The antibody Fv covers a patch on a nucleotidyltransferase domain-containing protein from Thalassospira: a helix, the loop leading into it, and neighbouring parts of the surface. Nothing here is measured, and every structure and outcome is a computed prediction.

Target sequence: MDEEFDLELSSEEIENFDWSNVDWDIPLRGIPSEIQTDSIRAWAESEINIKAVYIYGSRLFQTHREQSDLDIAVMLDVAHEYAYPDFLLSRKAWSAQLNKLTKHKVHLQLAHPAASPEVWSYLLRGAGLAYQK

Starting Fv: VH: EVQLQQSGPELVKPGASVKMSCKASGYTSTDYLIHWNKQSHGKSLEWIGYILFSTGPTGYNHKFKGKATLTVDKSSSTAYMDVRTLTSEDSAVYYCGRTYDNAIYYWGQGTTLTVSS VL: DVLMTQTPLSLPVSLGDQASISCRSSQTLLHRNGNNYVEWYLQKPGQSPKLLIYKASNRASGVPDRFSGSGSGTDFTLKISRVEAEDLGVYYCFQFVHFPGTFGGGTKLEIK

Predicted starting complex, target first:
Amino acid sequence: MDEEFDLELSSEEIENFDWSNVDWDIPLRGIPSEIQTDSIRAWAESEINIKAVYIYGSRLFQTHREQSDLDIAVMLDVAHEYAYPDFLLSRKAWSAQLNKLTKHKVHLQLAHPAASPEVWSYLLRGAGLAYQK
Amino acid sequence: EVQLQQSGPELVKPGASVKMSCKASGYTSTDYLIHWNKQSHGKSLEWIGYILFSTGPTGYNHKFKGKATLTVDKSSSTAYMDVRTLTSEDSAVYYCGRTYDNAIYYWGQGTTLTVSS
Amino acid sequence: DVLMTQTPLSLPVSLGDQASISCRSSQTLLHRNGNNYVEWYLQKPGQSPKLLIYKASNRASGVPDRFSGSGSGTDFTLKISRVEAEDLGVYYCFQFVHFPGTFGGGTKLEIK
Repeated sequence: MDEEFDLELSSEEIENFDWSNVDWDIPLRGIPSEIQTDSIRAWAESEINIKAVYIYGSRLFQTHREQSDLDIAVMLDVAHEYAYPDFLLSRKAWSAQLNKLTKHKVHLQLAHPAASPEVWSYLLRGAGLAYQK
Repeated sequence: EVQLQQSGPELVKPGASVKMSCKASGYTSTDYLIHWNKQSHGKSLEWIGYILFSTGPTGYNHKFKGKATLTVDKSSSTAYMDVRTLTSEDSAVYYCGRTYDNAIYYWGQGTTLTVSS
Repeated sequence: DVLMTQTPLSLPVSLGDQASISCRSSQTLLHRNGNNYVEWYLQKPGQSPKLLIYKASNRASGVPDRFSGSGSGTDFTLKISRVEAEDLGVYYCFQFVHFPGTFGGGTKLEIK
């Protein structure tokens, strides 16, 4: 259990966040063919402010169980302090769309090093790039 | 049903700090925002900022940067606001509010802060 | 910051009248997802605000159908078809589709 990686950040910590020290080099790996990335890409292109879409977690690494969620993280092209609130405006609708497109139960998260640091740490362990603007 | 119970009224001297609380019941999801709002006597509501209850990201109205600090304690389902370096302009009723479907559906009863010498 | 201009500032009515309250924003509140994110709150004397309308036109749970919201982009309206005594108080519009969140200045609905 990664309790040390479940860090909560205040607004002051985000405002003072050292952006020069962020590891933006997400290790990329191939996406299993069972995951329909063409549909994800087309969906992401129709959404103006999606910058990238990552697949991660057990289905990427093929360590999943039959009923495991499909873990997807979206990176948004919006101001840092609004990234998570803006994501929440669309999260429910996007999850429903992605469930239909991928035929999995999608666990949709925000890819942001400050606003979602736990998710970011998982992406740094390896991710599949399904879309990049 | 979701309810927000705020801490009781505060009477404090200028220059002090105060930490007020907002306890949520019905806590089964952690993907909601807690908004904090200020209302000076006889005036409109003023948005202070938000905190994402699950992981603690915050965003502040620039008018309150350095004045207010928002935190959460997930184990007690409680959000906190610390207001520092108090002046008479900080005298107000402070509301916490929890979002549902992105609107502030649930409001606390308010905490009255009086800053007086 | 997005300016939310409410008119009128005070709206005296008789019970049973129709009331109409305007909120205009300095920037569009239409989100790219197709929804207009404007909320209307009623604050009765001595009480916390209560959500009436969200996403410009959706009534919150338990809000009577005499309340309706409309508008798009920068121009939004709250209507009360038949004002009742329990409707008296101050009405606020609010947006959080732009950062920071901003309230209108309020409209006091009061008896003539």

Numbering runs sequentially along each chain rather than following an antibody scheme. At the outset, loops from both chains meet the target's Glu81 to Leu89 stretch, while CDR-H2 also reaches its Ala115. Each mutant is compared with the parent sequence, meaning the best design so far.

## Mutant 1: CDR-H2 and CDR-L1

Heavy-chain Y50K replaces a tyrosine that hydrogen-bonds to the target's Glu81 backbone and rests on its Pro85. Light-chain R32H replaces an arginine that touches target Asn49 and forms a salt bridge with Asp86.

The mutant is predicted to be a poorer binder than the parent sequence. It has no reliable docked position. Lysine lacks the flat ring and histidine is short and mostly neutral, so either could be responsible.

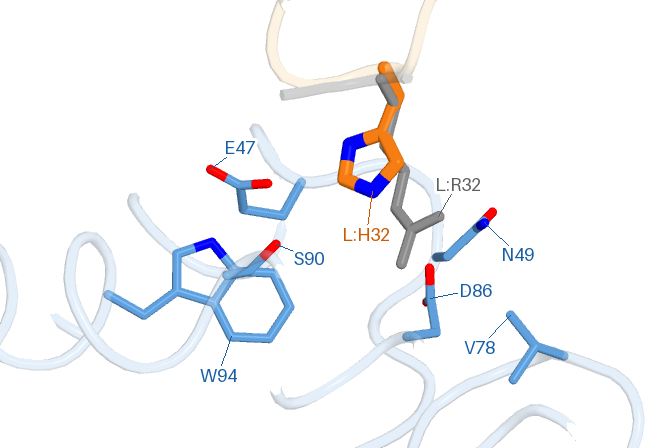
Light-chain R32H, overlaid on the parent's pose near target Asn49 and Asp86, with the old side chain gray, the new one orange and target residues blue. These views use one predicted model apiece and draw its polar contacts as dashes; the text follows the consensus of the predictions, so the two can differ.

## Mutant 2: CDR-H2 and CDR-L3

Heavy-chain T55S and light-chain H98Q alter residues that only graze the target, the first at Leu7 and Ala115, the second at Tyr82.

The modelled complex suggests binding is about unchanged, and the parent sequence stays. Ser55 makes no persistent contact and Gln98 still brushes target Tyr82, so there was probably little to lose in this pose.

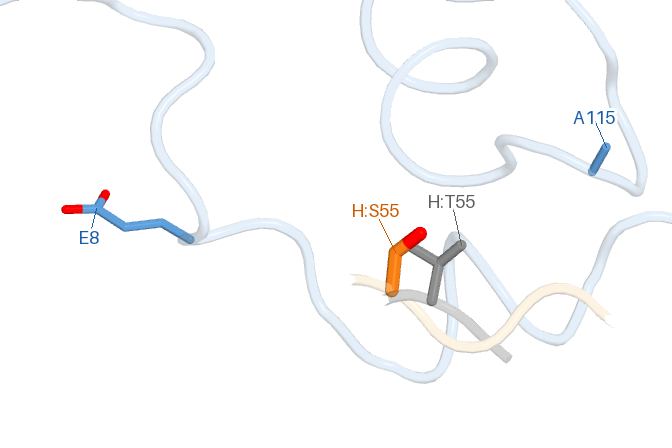
Heavy-chain T55S with target Glu8 and Ala115.

## Mutant 3: CDR-H3, CDR-L1 and CDR-L3

Heavy-chain N102M and light-chain H31I replace two residues lying against target Leu89; the histidine also hydrogen-bonds to target Asp86. Light-chain F99E replaces a ring resting on the target's Glu81 and Tyr82.

Predicted binding goes down, and the model cannot place the Fv with confidence. Isoleucine cannot keep the histidine's hydrogen bond, and glutamate would put like charges together at target Glu81. Both are plausible costs, though neither is tested alone.

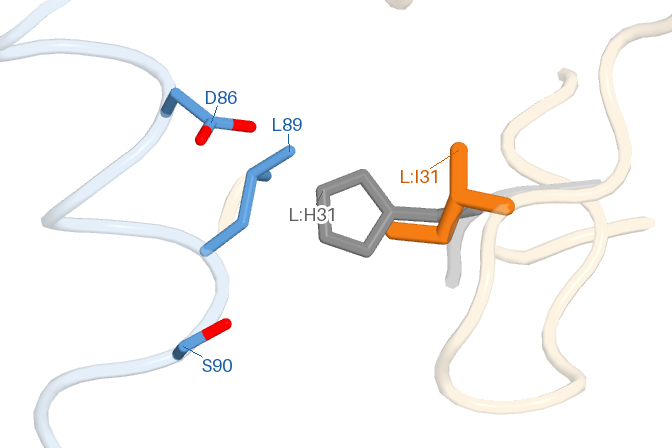
Light-chain H31I, overlaid on the parent's pose, with target Asp86, Leu89 and Ser90.

## Mutant 4: CDR-H2

Heavy-chain L52F enlarges a leucine that sits against target Tyr84, and heavy-chain G59R adds a long side chain where glycine just skims target Ser11.

By the model's reckoning, this is a weaker binder than the parent sequence. No convincing pose emerges, perhaps because the loop has no room for the added bulk.

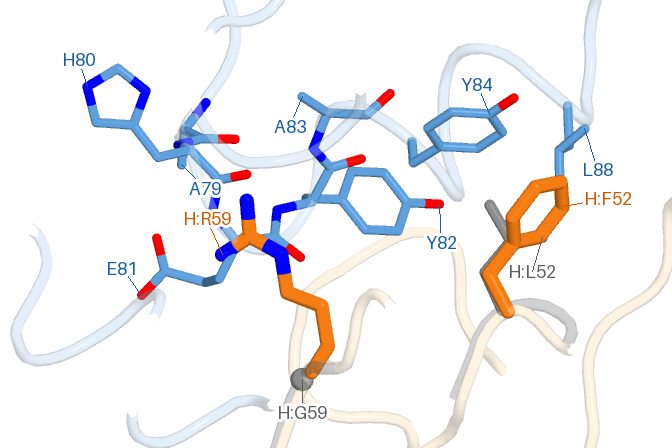
Heavy-chain L52F and G59R, overlaid on the parent's pose, with target Glu81, Tyr82, Tyr84 and Leu88.

## Mutant 5: CDR-H2, CDR-H3 and CDR-L1

Heavy-chain P57A replaces a proline against target Ala115, and heavy-chain N102D puts a charge on the residue touching target Leu89. Light-chain N33S shortens a side chain in glancing contact with target Leu89 and Ser90.

These replacements raise predicted affinity, and the mutant becomes the parent sequence. Ala57 and Asp102 keep their predecessors' partners, while Ser33 has no lasting contact. The pose shifts, however: heavy-chain Thr55 and light-chain Arg32 gain hydrogen bonds to the target backbone at Ala115 and Ile48, respectively, and heavy-chain Lys65 pairs with target Glu81. That reseating may explain the gain, which cannot be assigned to one replacement.

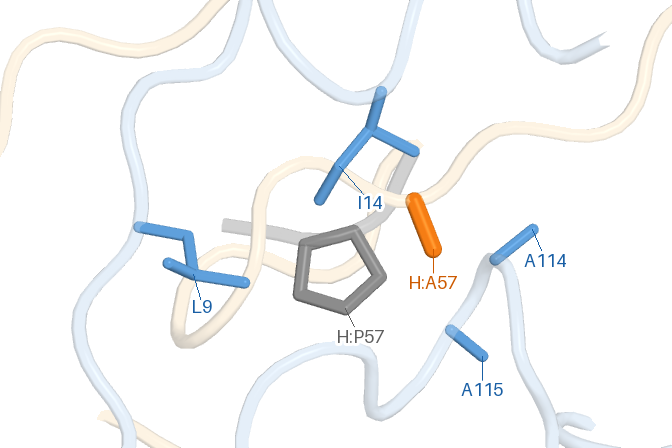
Heavy-chain P57A with target Ile14, Ala114 and Ala115.

## Mutant 6: CDR-H2 and CDR-H3

Heavy-chain A57Y puts a large ring where alanine touches only target Ala115. Heavy-chain D102N restores the original asparagine beside target Leu89.

The prediction is a far better binder, and both replacements are carried forward. Tyr57 hydrogen-bonds to the target's His80 backbone and lies against its His80, His112, Ala114 and Ala115. Asn102 bonds to the target's Leu88 backbone and touches both Leu88 and Leu89. The tyrosine seems to fill space that alanine left empty, while the amide offers a hydrogen-bond donor that aspartate lacks. Both may contribute.

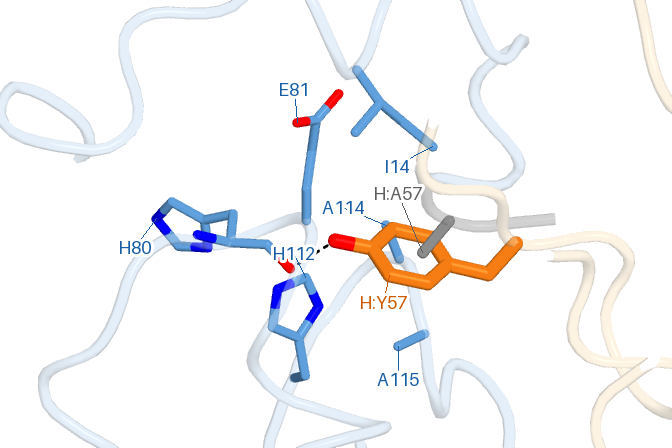
Heavy-chain A57Y with target His80, His112, Ala114 and Ala115.

## Mutant 7: CDR-H2, CDR-L1 and CDR-L3

Heavy-chain Y57W enlarges the ring at target His80. Light-chain R32Y replaces the arginine now touching target Asn49 and Trp94 and paired with Asp86. Light-chain V97F alters a residue whose backbone bonds to target Tyr82.

Modelling suggests looser binding than with the parent sequence. Trp57 keeps the tyrosine's contacts and adds target Phe17 and Trp19, Tyr32 moves to target Glu47 and Ile48, and Phe97 keeps its bond and reaches target Leu89. Meanwhile, light-chain His31 trades target Asp86 and Leu89 for a bond to Ser90. Losing both links to Asp86 may outweigh the extra packing.

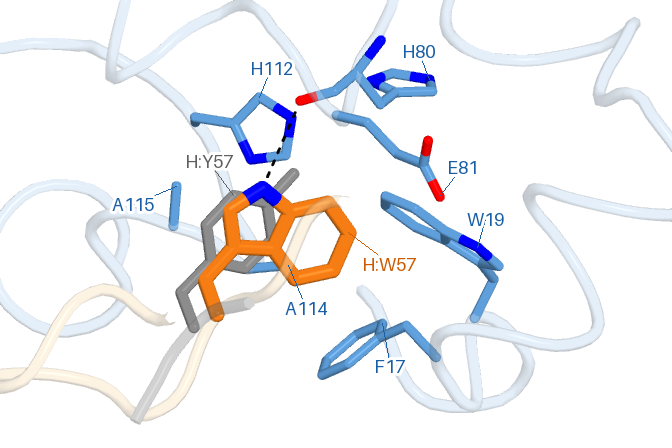
Heavy-chain Y57W with target Phe17, Trp19, His80 and His112.

## Mutant 8: CDR-H2 and CDR-L1

Heavy-chain Y50P replaces the tyrosine at target Glu81 and Pro85, and light-chain R32A truncates the partner of target Asp86. Light-chain Y37I replaces a tyrosine that touches target Leu89 and bonds to its backbone.

Predicted binding falls sharply, leaving no dependable pose. None of the new side chains can hydrogen-bond, and proline may also distort its strand, so there are several possible causes.

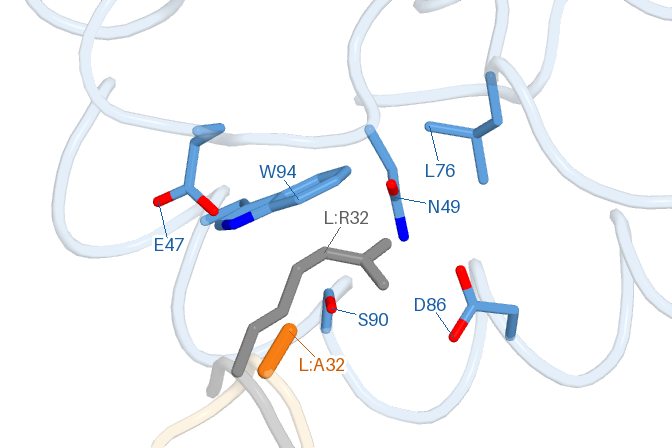
Light-chain R32A, overlaid on the parent's pose, with target Asn49, Asp86 and Trp94.

## Mutant 9: CDR-H1, CDR-H3 and CDR-L3

Heavy-chain D31N neutralises an aspartate that bonds to target Tyr84 and pairs with Arg91. Heavy-chain N102G removes the side chain at target Leu88 and Leu89, and light-chain F99H changes the ring on target Glu81 and Tyr82.

The model rates this mutant a weaker binder than the parent sequence. Asn31 keeps the hydrogen bond but not the salt bridge, Gly102 scarcely reaches target Leu89, and His99 retains only target Tyr82. These losses presumably outweigh a new contact between light-chain His31 and target Ser90.

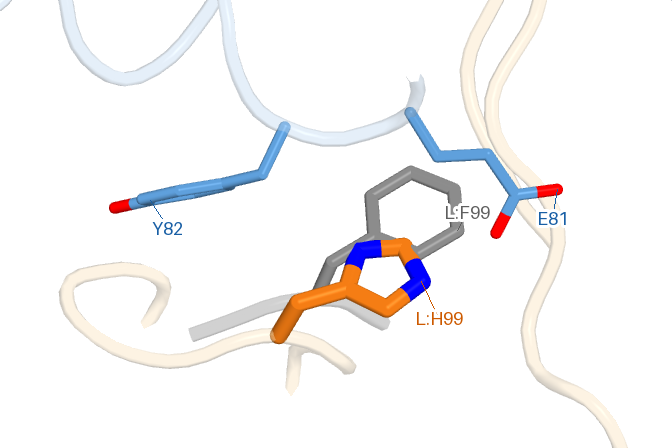
Light-chain F99H with target Glu81 and Tyr82.

## Mutant 10: CDR-H2 and CDR-L3

Heavy-chain T55L replaces a threonine that now bonds to the target's Ala115 backbone and touches its Ala115 and Pro117. Light-chain V97G strips the side chain from the residue whose backbone bonds to target Tyr82.

The pair greatly lowers predicted affinity, and the docking becomes uncertain. Leucine is bulkier and has no hydroxyl, while glycine may make CDR-L3 too flexible. The earlier tolerance of serine at heavy-chain 55 is a poor guide, since it kept the hydroxyl and preceded the shift in pose.

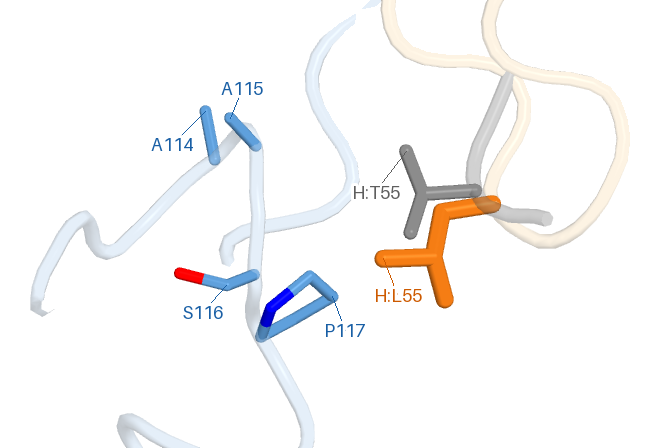
Heavy-chain T55L, overlaid on the parent's pose, with target Ala115 and Pro117.

## Mutant 11: CDR-H2, CDR-L1 and CDR-L3

Heavy-chain Y57H shrinks the ring spanning target His80, His112, Ala114 and Ala115. Light-chain S33T adds a methyl to a serine grazing target Leu89 and Ser90. Light-chain F96L replaces a residue that rests on target Tyr82 and Pro85 and bonds to Tyr82 through its backbone.

This is predicted to be a poorer binder than the parent sequence. Thr33 now touches target Ser90, but His57 keeps only the two alanines, and Leu96 loses the hydrogen bond and makes only faint contacts. The smaller side chains probably leave both sites underfilled.

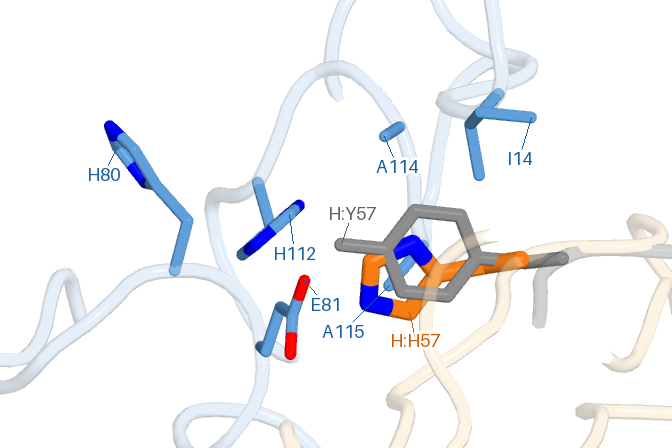
Heavy-chain Y57H with target His80, His112, Ala114 and Ala115.

## Mutant 12: CDR-H2 and CDR-L1

Heavy-chain L52I moves the branch point of the side chain against target Tyr84. Light-chain S33N returns asparagine to the position skimming target Leu89 and Ser90.

The modelled complex points to tighter binding, and this becomes the parent sequence. Ile52 touches target Ala115 as well as Tyr84, and heavy-chain Leu33 gains contact with Tyr84 too. Light-chain Asn33 hydrogen-bonds to the target's Ser90 and Leu89 backbone. It made no such bonds at the start, so the shifted pose may be what brings them within reach. Either replacement could account for the gain.

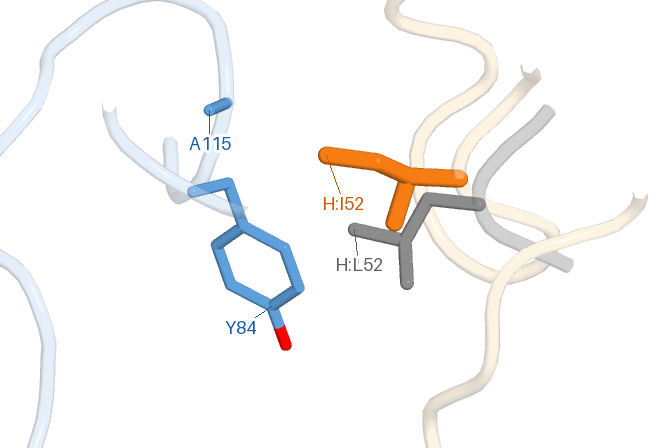
Heavy-chain L52I with target Tyr84 and Ala115.

## Mutant 13: CDR-H1, CDR-H2 and CDR-L1

Heavy-chain L33V shortens a leucine lying on target Tyr84, Pro85 and Leu88. Heavy-chain Y50V removes the ring and hydroxyl at target Glu81 and Pro85. Light-chain R32Y alters an arginine that no longer has a stable target partner.

Predicted binding drops steeply, and no trustworthy pose is found. Shrinking two side chains that share target Pro85 may hollow out the centre of the interface.

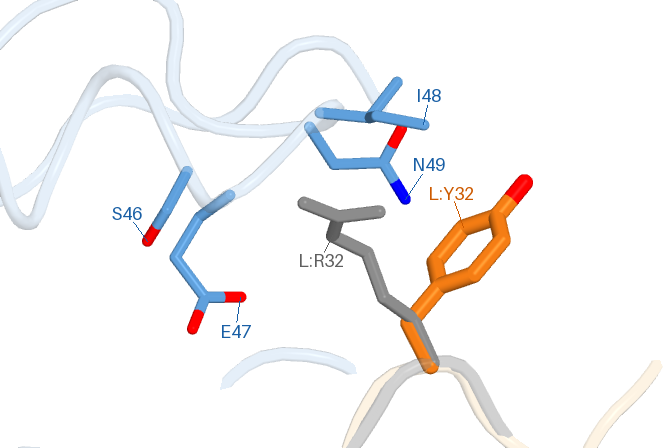
Light-chain R32Y, overlaid on the parent's pose, with target Glu47, Ile48 and Asn49.

## Mutant 14: CDR-H2

Heavy-chain Y50R replaces the same tyrosine at target Glu81 and Pro85, and heavy-chain G59L enlarges a glycine that now brushes target Glu81.

In the model's estimate, this binds far more weakly than the parent sequence, with no settled placement. A positive charge near Glu81 looks attractive, but the tyrosine bonds to that residue's backbone and supplies a ring that arginine may not mimic. Leucine may also crowd the site.

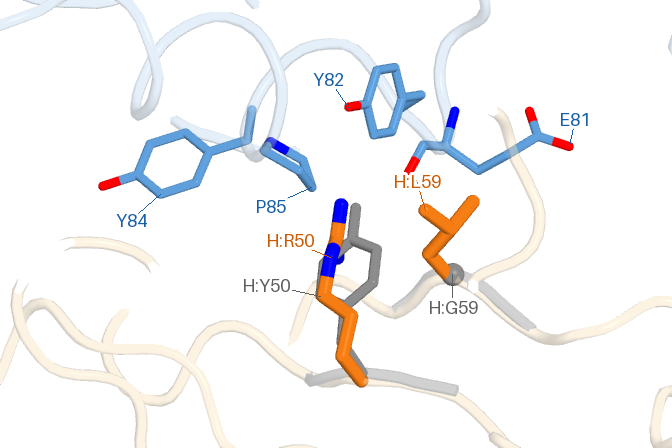
Heavy-chain Y50R and G59L, overlaid on the parent's pose, with target Glu81, Tyr82 and Pro85.

## Mutant 15: CDR-H2 and CDR-L3

Heavy-chain S54A removes a hydroxyl from a residue with no consistent target contact. Light-chain V97L lengthens the residue whose backbone bonds to target Tyr82.

Together they lower predicted affinity by a large margin. Ala54 still makes no regular contact and Leu97 keeps the bond, so the local contacts do not explain it. Elsewhere, light-chain His31 loses target Asp86 and Leu89, and heavy-chain Asn102 loses its packing on target Leu88, hinting at an indirect change in how the loops sit.

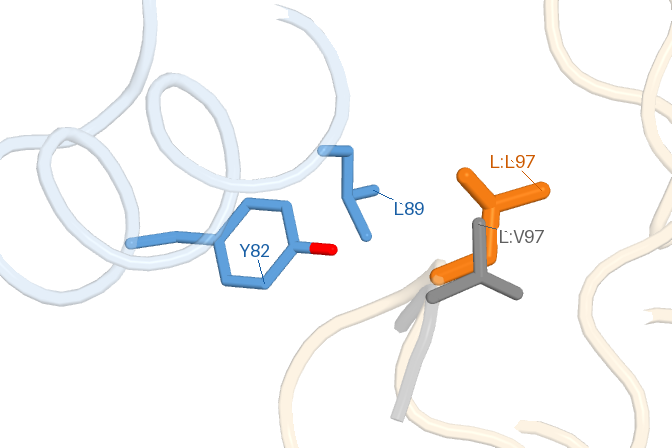
Light-chain V97L with target Tyr82 and Leu89.

## What the target wants

The best design is mutant 12, which has a confidently modelled interface and is predicted to bind far better than the starting Fv. After the two reversions, it differs only by heavy-chain L52I and P57Y.

Final sequence: VH: EVQLQQSGPELVKPGASVKMSCKASGYTSTDYLIHWNKQSHGKSLEWIGYIIFSTGYTGYNHKFKGKATLTVDKSSSTAYMDVRTLTSEDSAVYYCGRTYDNAIYYWGQGTTLTVSS VL: DVLMTQTPLSLPVSLGDQASISCRSSQTLLHRNGNNYVEWYLQKPGQSPKLLIYKASNRASGVPDRFSGSGSGTDFTLKISRVEAEDLGVYYCFQFVHFPGTFGGGTKLEIK

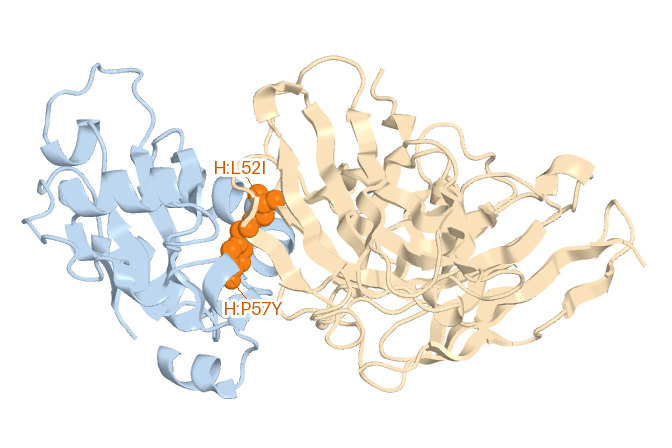
The final complex, with the target pale blue, the Fv pale orange and side chains that differ from the start as orange spheres.

The predictions favor close packing around the target's Tyr82, Tyr84 and Pro85, with aromatic rings at heavy-chain 50 and light-chain 96 and 99, leucine at heavy-chain 33 and isoleucine at heavy-chain 52. They also favor polar groups that reach the target's backbone: heavy-chain Tyr57 at His80, Tyr50 at Glu81, Thr55 at Ala115 and Asn102 at Leu88, and light-chain Asn33 and Tyr37 at Leu89. Light-chain His31 supplies the hydrogen bond to target Asp86.

Since replacements always come in groups, the warnings are inferences. Every mutant that replaces heavy-chain Tyr50, Tyr57 or Gly59, or light-chain Val97, is predicted to bind more weakly. The predictions thus favor keeping those residues, and avoiding both smaller side chains over target Pro85 and extra bulk that comes at the cost of existing hydrogen bonds.